# Nanobody variants against a DUF2255 family protein

The target was a DUF2255 family protein from unclassified Chloroflexota.

Target sequence: MSFPPATLALLDRTAEVDIETRSAKGAAHRVPIWVVVDGEDVFVRTYRGDKSRWYRELRAAPGALVAGSKRIGVRAVPATDRESIRRTSDAYRAKYAKSGSLNSMLRQAVLDTTLRLEPA

Starting nanobody, numbered sequentially along the chain: QVQLVETGGGLVQPGGSLRLSCTASGFTFDDYNMNWVRQAPGKGLEWLSGILDDGDDTYYADSVKGRFTISRDNAKNTLYLQMNSLQPDDTAVYFCAKPKHDTVPSFGSVHGGIWGQGTQVTVSS

Computed backbone of the complex, before any changes:
Amino acid sequence: MSFPPATLALLDRTAEVDIETRSAKGAAHRVPIWVVVDGEDVFVRTYRGDKSRWYRELRAAPGALVAGSKRIGVRAVPATDRESIRRTSDAYRAKYAKSGSLNSMLRQAVLDTTLRLEPA
Amino acid sequence: QVQLVETGGGLVQPGGSLRLSCTASGFTFDDYNMNWVRQAPGKGLEWLSGILDDGDDTYYADSVKGRFTISRDNAKNTLYLQMNSLQPDDTAVYFCAKPKHDTVPSFGSVHGGIWGQGTQVTVSS
Repeated sequence: MSFPPATLALLDRTAEVDIETRSAKGAAHRVPIWVVVDGEDVFVRTYRGDKSRWYRELRAAPGALVAGSKRIGVRAVPATDRESIRRTSDAYRAKYAKSGSLNSMLRQAVLDTTLRLEPA
Repeated sequence: QVQLVETGGGLVQPGGSLRLSCTASGFTFDDYNMNWVRQAPGKGLEWLSGILDDGDDTYYADSVKGRFTISRDNAKNTLYLQMNSLQPDDTAVYFCAKPKHDTVPSFGSVHGGIWGQGTQVTVSS
């Protein structure tokens, strides 16, 4: 199952997309993240690893991406195979080429935090 | 209550050096990237430098690269800016800045964040 093309286009053009996650007790949290699109696939990574509350919560239960007025339900699947990591890194390079902090997303230490997001 | 207090500004001659300090309180300092920004008289805010939460990576605007060095001491909740080869156009109020969120690496997010009262740097003969 893949996202509608209009959804992929929205995510691709949105520089900072909000991720909404919930704790085990149901408290919702919404923070900005960097989301990338390659083909029909949506990838995310955290430069902060396990310090990222959104990353831990999204791995535990479905969440939502919020871009503009649209709320898009998602679930996370670990994507730590070499090809998914390469695709994600290349997509970050393409989308954030002018950001001085881009390299924080490309460090070896964070590559294993790569997630593919699927419609939920 | 989040507080950022900048110190170390002053009057220096062209070619001189200053070291700015920023003491942080009211938040978990080592969870956040930190930034230095400045505002020259009659001008808008200019981002100068950023440093990751653990200090591993540093970033600089072209206007200061090679002359300024950002650093942090997370044990002391303190951010530093070593400024060398100062010139008259470096005259400005200098601020340290905490971004609003720790979830994006973007240093452009300082506009929605918190900064201190600033410290004046004047470079003049």

All structures and effects below came from comparing computed models, and none was measured.

## Round 1: V104H

With V104H in its CDR3 loop, the nanobody was predicted to bind far worse. The valine had nestled against the target's E16, P32, I33 and W34, while its backbone hydrogen-bonded to target Y47. The histidine variant could not be placed reliably, so its contacts were unknown. An imidazole ring may simply have been too large for the space.

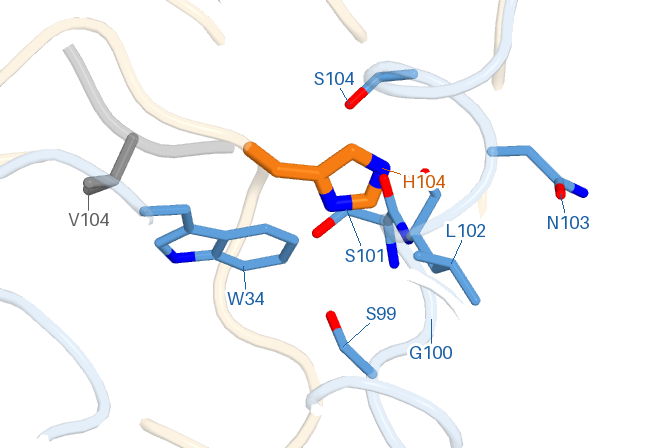
V104H laid onto the baseline's pose, with the old side chain in gray, the new one in orange, and target W34 and S99 to S104 in blue. Each close-up shows one of several predicted models, with close polar atoms joined by dashes; the discussion ignores those that don't recur across predictions.

## Round 2: V104L

Predicted affinity fell sharply with V104L. Leucine keeps valine's hydrophobic character, but it is a carbon longer and branches farther from the backbone. No dependable binding mode emerged, which suggested that being greasy was not enough to fit beside target P32, I33 and W34.

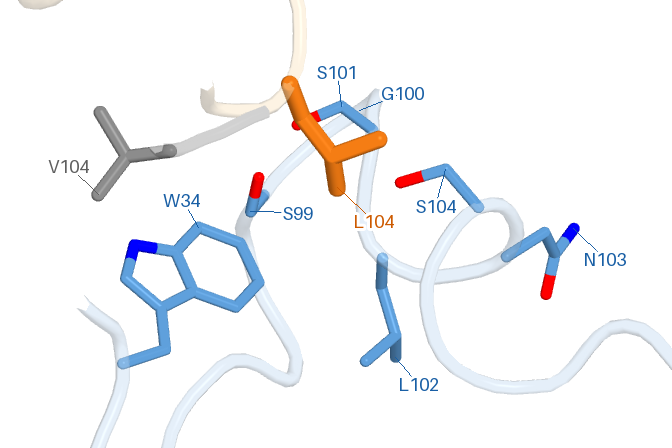
V104L superimposed on the baseline's pose, with target W34 and S99 to S104.

## Round 3: P105S

P105S, one step along CDR3, was predicted to bind much worse. The proline had rested against target W34, Y47 and M105, with a hydrogen bond from its backbone to target S101. The serine variant's placement was uncertain. Serine lacks both proline's nonpolar ring and its restraint on the backbone, and either loss could have mattered.

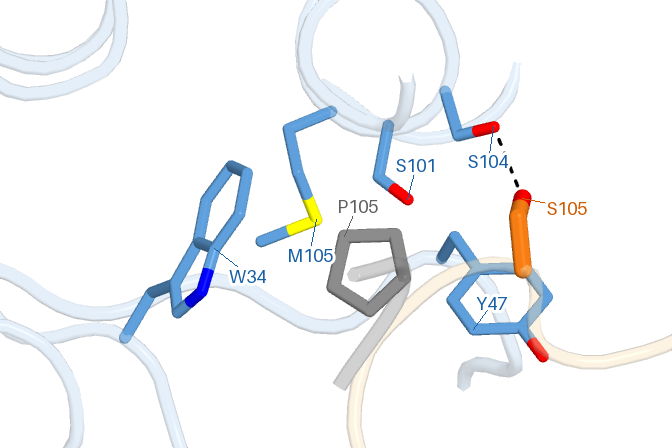
P105S among target W34, Y47, S101, S104 and M105.

## Round 4: P105A+S106D

The pair P105A+S106D brought a large fall in predicted affinity. Alanine removed the ring that had met target W34, Y47 and M105, and aspartate put a charge where the binder's S106 had only grazed target W34 and S101. The modelled complex was too uncertain to read, and the damage could not be divided between the mutations.

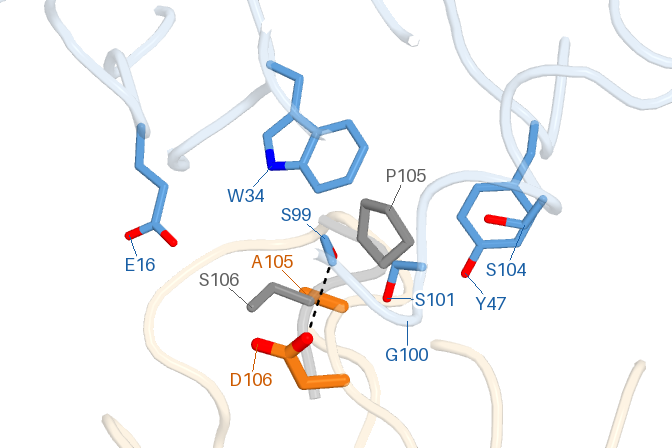
P105A+S106D near target E16, W34, Y47 and S99 to S101.

## Round 5: D53I+D56E

Predicted affinity rose with D53I+D56E in CDR2, and this variant became the baseline. The binder's D53 had formed salt bridges with target R48 and K51, whereas isoleucine only brushed R48. Position 56 had no lasting target contact before or after.

Elsewhere, the binder's D31 settled against target R48 and formed a salt bridge with K51, so another acid may have compensated for the one removed. Binder Y59 gained a hydrogen bond to the backbone of target G100, and binder N33 lost its bond to target Y47. Neither mutation could be credited alone.

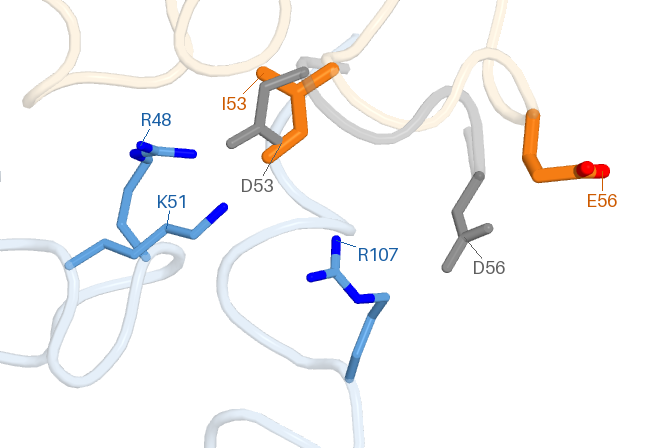
D53I+D56E with target R48, K51 and R107.

## Round 6: V104W

V104W was predicted to bind far worse than the new baseline. It put the largest side chain where valine had fitted against target E16, P32, I33 and W34, and the variant found no trustworthy position on the target. As with histidine and leucine, crowding was a plausible cause.

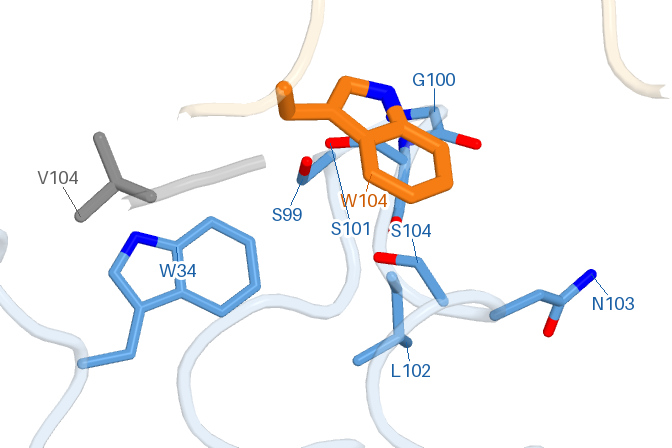
V104W laid onto the baseline's pose, with target W34 and S99 to S104.

## Round 7: Y59Q

The CDR2 mutation Y59Q was predicted to bind better and was carried forward. Tyrosine had lain against target G100 and S101 and hydrogen-bonded to the G100 backbone. Glutamine kept only the packing against G100, but the binder's S106 gained a hydrogen bond to target W34. A slimmer, more flexible side chain beside this target loop may have let CDR3 seat more comfortably.

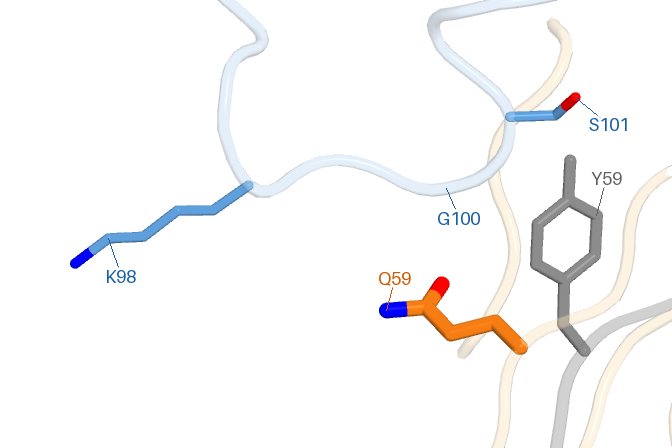
Y59Q beside target K98, G100 and S101.

## Round 8: N33D

With N33D in CDR1, predicted affinity fell steeply. Locally the change looked attractive: asparagine had made only glancing contact with target Y47, while aspartate pressed against it and formed a hydrogen bond.

However, the backbones of binder D102 and V104 lost their hydrogen bonds to that same tyrosine, and binder S106 lost one to target E16. The carboxylate, a strong hydrogen bond acceptor, may have drawn Y47 away from CDR3.

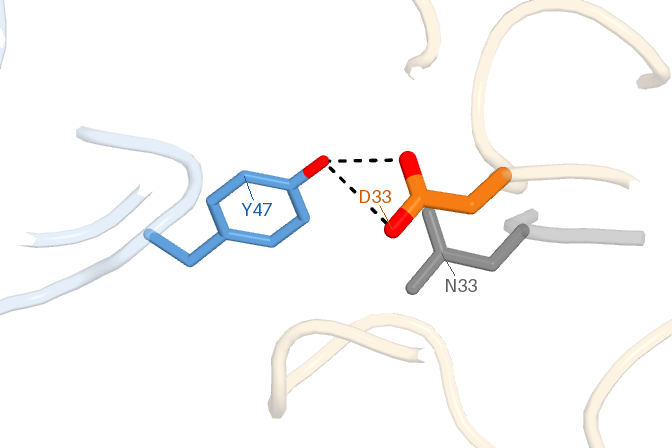
N33D next to target Y47.

## Round 9: V104P

The nanobody carrying V104P was predicted to bind much worse. Valine had combined side-chain packing around target P32 and W34 with a backbone hydrogen bond to target Y47, and the proline variant gave no reliable arrangement to compare. Proline is compact, so its missing amide hydrogen and restricted backbone angles were likelier culprits than bulk.

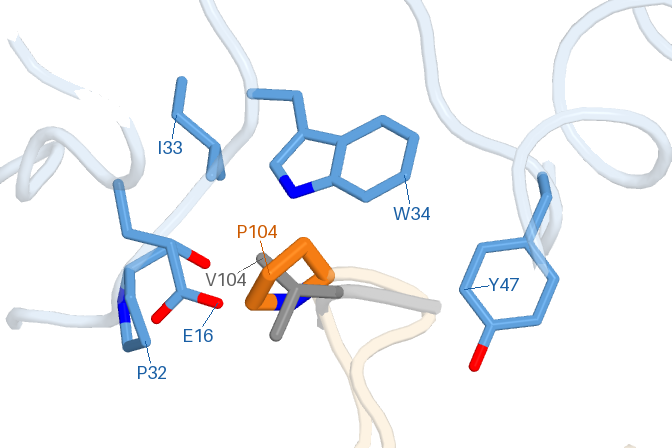
V104P with target E16, P32, I33, W34 and Y47.

## Round 10: I53V+D102N

I53V+D102N raised predicted affinity and became the baseline. The binder's I53 had by now been leaning on target R48, and the shorter valine made no consistent target contact. At binder position 102, asparagine traded aspartate's salt bridge with R48 for a hydrogen bond and close packing, while the backbone bond to target Y47 survived.

A neutral amide therefore seemed an adequate partner for this arginine, perhaps because the binder's acidic D31 was nearby. The gain belonged to the pair, as neither mutation was tried alone.

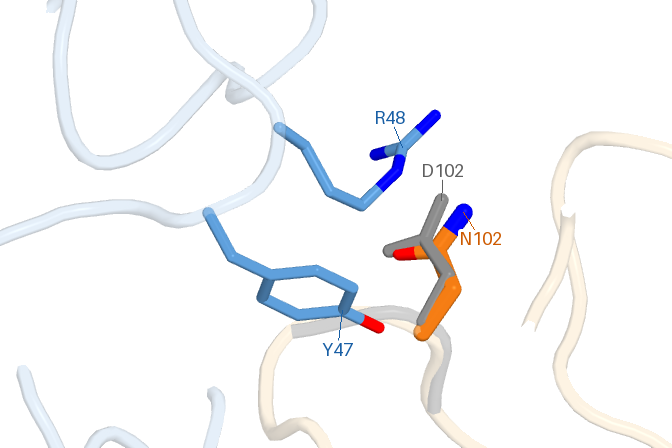
D102N with target Y47 and R48.

## Round 11: V53F

V53F was predicted to bind better, and it too was kept. Where valine had not held any contact with the target, phenylalanine reached target Y47. The larger aromatic side chain probably helped by covering more of a tyrosine that CDR3 already engaged, without offering a rival hydrogen bond partner.

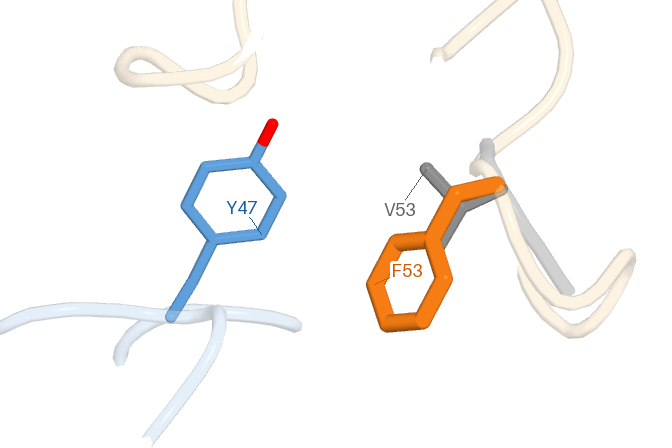
V53F beside target Y47.

## Round 12: Q59Y

Predicted affinity fell when Q59Y restored the original tyrosine. In this baseline, glutamine only skimmed target K98, S99 and G100, whereas tyrosine sat firmly against G100 and S101. Binder N33 and F53 also gained packing, against target Y47 and R48 respectively.

In exchange, binder D57 lost its hydrogen bond and packing with target S101, and the backbone-to-backbone bond between binder P105 and S101 gave way to a different hydrogen bond. Together with round 7, this suggested that tyrosine's extra contact came at the expense of the fit around it.

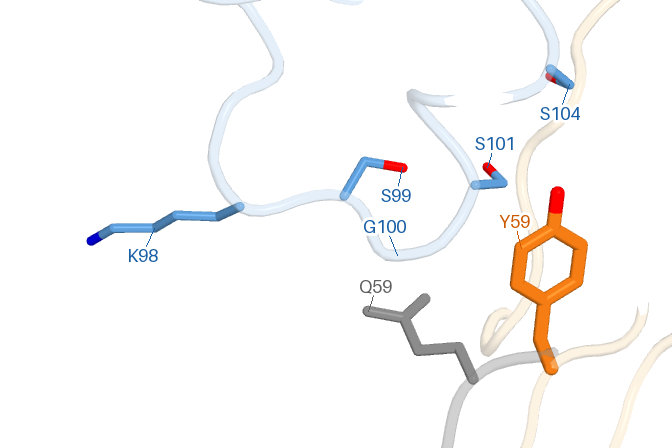
Q59Y along target K98 to S101 and S104.

## Round 13: D31R+L52Q

The variant D31R+L52Q was predicted to bind far worse. The binder's D31 had made salt bridges with target R48 and K51, and arginine replaced them with a positive charge close to R48. Binder L52 had packed against target Y47 and S104, while glutamine made only faint contact with target S104 and R107. Binder D57 also let go of target S101.

Charge repulsion and lost nonpolar packing were both reasonable explanations, and this round could not separate them.

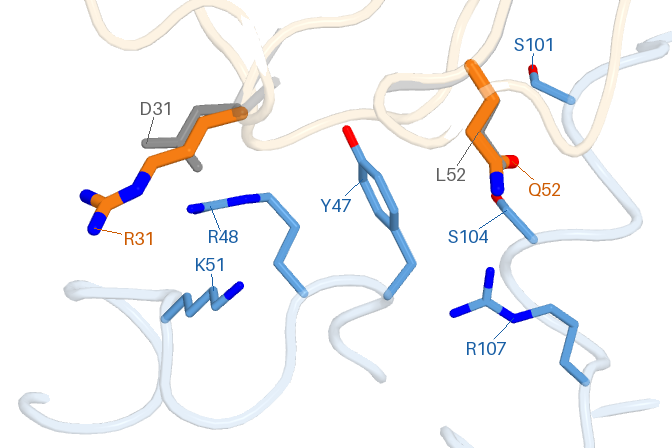
D31R+L52Q with target Y47, R48, K51, S101, S104 and R107.

## Round 14: V104N

V104N left predicted affinity essentially unchanged, so the baseline kept valine. Asparagine preserved the packing against target P32, I33 and W34 and the backbone bond to target Y47. It added hydrogen bonds to target E16 and the P32 backbone, and binder Q59 gained one to the backbone of target K98.

The site could evidently accommodate a small polar residue. The new bonds may have just repaid the cost of stripping water from the amide.

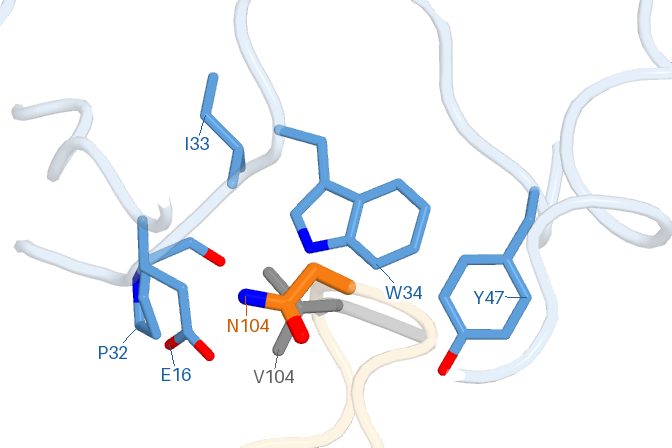
V104N among target E16, P32, I33, W34 and Y47.

## Round 15: P105L

A large drop in predicted affinity followed P105L. Leucine still met target Y47 and M105 and reached target S104, but it gave up proline's packing against W34 and S101. Its backbone still bonded to S101, though no longer to that residue's backbone. Binder D57 lost its hold on S101, and binder S106 its hydrogen bond to W34. Hydrophobicity apparently could not substitute for proline's shape.

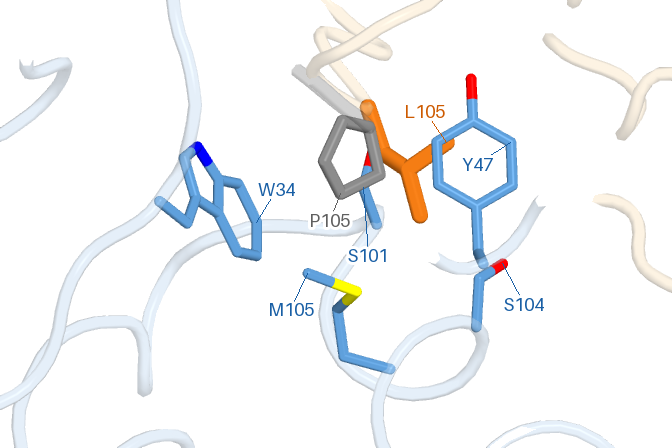
P105L with target W34, Y47, S101, S104 and M105.

## Round 16: L52F+V104P

With L52F+V104P, the nanobody was predicted to bind much worse. Phenylalanine retained leucine's contacts with target Y47 and S104 and added S101. Proline touched target E16 and P32 but lost I33, W34 and the backbone bond to Y47.

Binder D57 swapped its hydrogen bond to target S101 for a salt bridge with target R107, and binder S106 lost its bond to W34. Since V104P alone had been very costly in round 9, it was the likelier cause, leaving the effect of L52F unresolved.

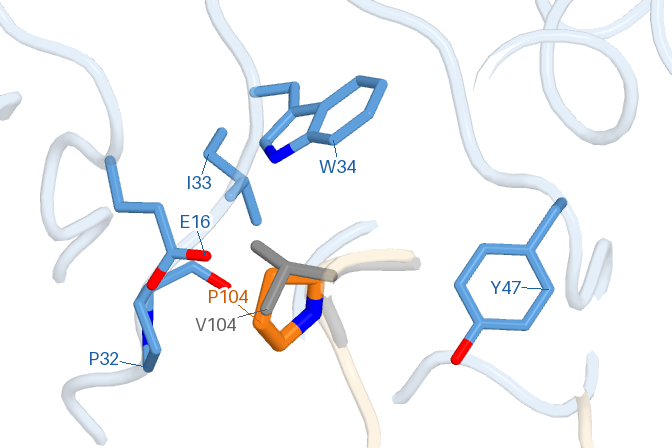
V104P beside target E16, P32, I33, W34 and Y47.

## Round 17: P105F

Predicted affinity fell heavily with P105F. Despite its size, phenylalanine engaged only target S101, abandoning proline's contacts with target W34, Y47 and M105. As with leucine, binder D57 parted from S101 and binder S106 lost its bond to W34. The aromatic ring probably could not occupy proline's place, and the loop may also have needed proline's stiffness.

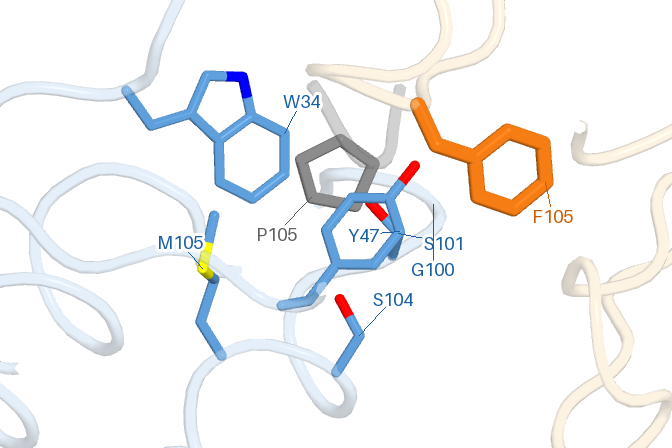
P105F near target W34, Y47, G100, S101, S104 and M105.

## Round 18: H101W+T103Y

H101W+T103Y in CDR3 was predicted to bind far worse. Tryptophan kept histidine's contact with target P32 and added V31. Tyrosine kept threonine's contacts with target V31 and W54 and added S52, but lost the hydrogen bond to the P32 backbone. Binder S106 also lost its bond to target W34.

The larger rings may have bought surface contact at the price of well-placed hydrogen bonds, though neither mutation was tested separately.

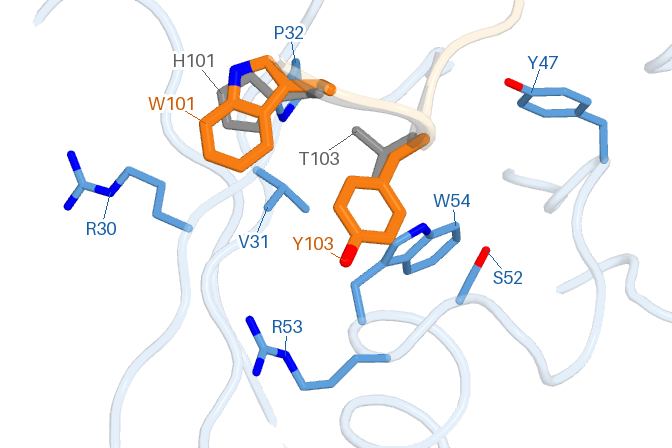
H101W+T103Y with target R30 to P32, Y47 and S52 to W54.

## The best design

The best design was the baseline set in round 11. It differed from the start by D53F+D56E+Y59Q+D102N and was predicted to bind far better, with a confidently modelled interface.

Final sequence: QVQLVETGGGLVQPGGSLRLSCTASGFTFDDYNMNWVRQAPGKGLEWLSGILFDGEDTQYADSVKGRFTISRDNAKNTLYLQMNSLQPDDTAVYFCAKPKHNTVPSFGSVHGGIWGQGTQVTVSS

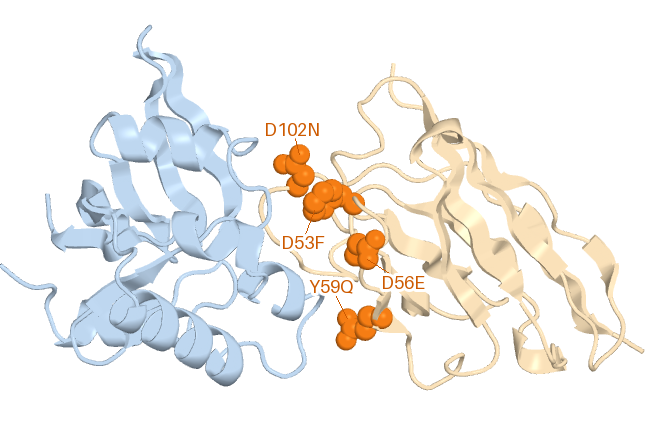
The whole final complex, with the target in pale blue, the binder in pale orange and the side chains that differ from the start as orange spheres.

## What this target wants from a binder

The predictions favored a closely fitted CDR3, with binder positions 101 to 107 spread across target P32, W34, Y47 and S101. Position 104 called for a compact side chain on an ordinary backbone: valine and asparagine served about equally, while histidine, leucine, tryptophan and proline fared far worse. At 105, nothing tried could replace proline. Around them, the best design used the small polar side chains of T103 and S106 for hydrogen bonds and set N102 against target R48.

Outside CDR3, the models favored phenylalanine at binder position 53, against target Y47, and glutamine over tyrosine at 59. They also supported keeping an acid at 31, facing target R48 and K51, and a nonpolar residue at 52, although that evidence came from paired mutations.

The changes to avoid, by these predictions, were extra bulk at binder positions 104 and 105, large aromatics at 101 and 103 together, and aspartate at 33. A new contact tended not to pay when it displaced the hydrogen bonds linking the binder to target W34, Y47 and S101.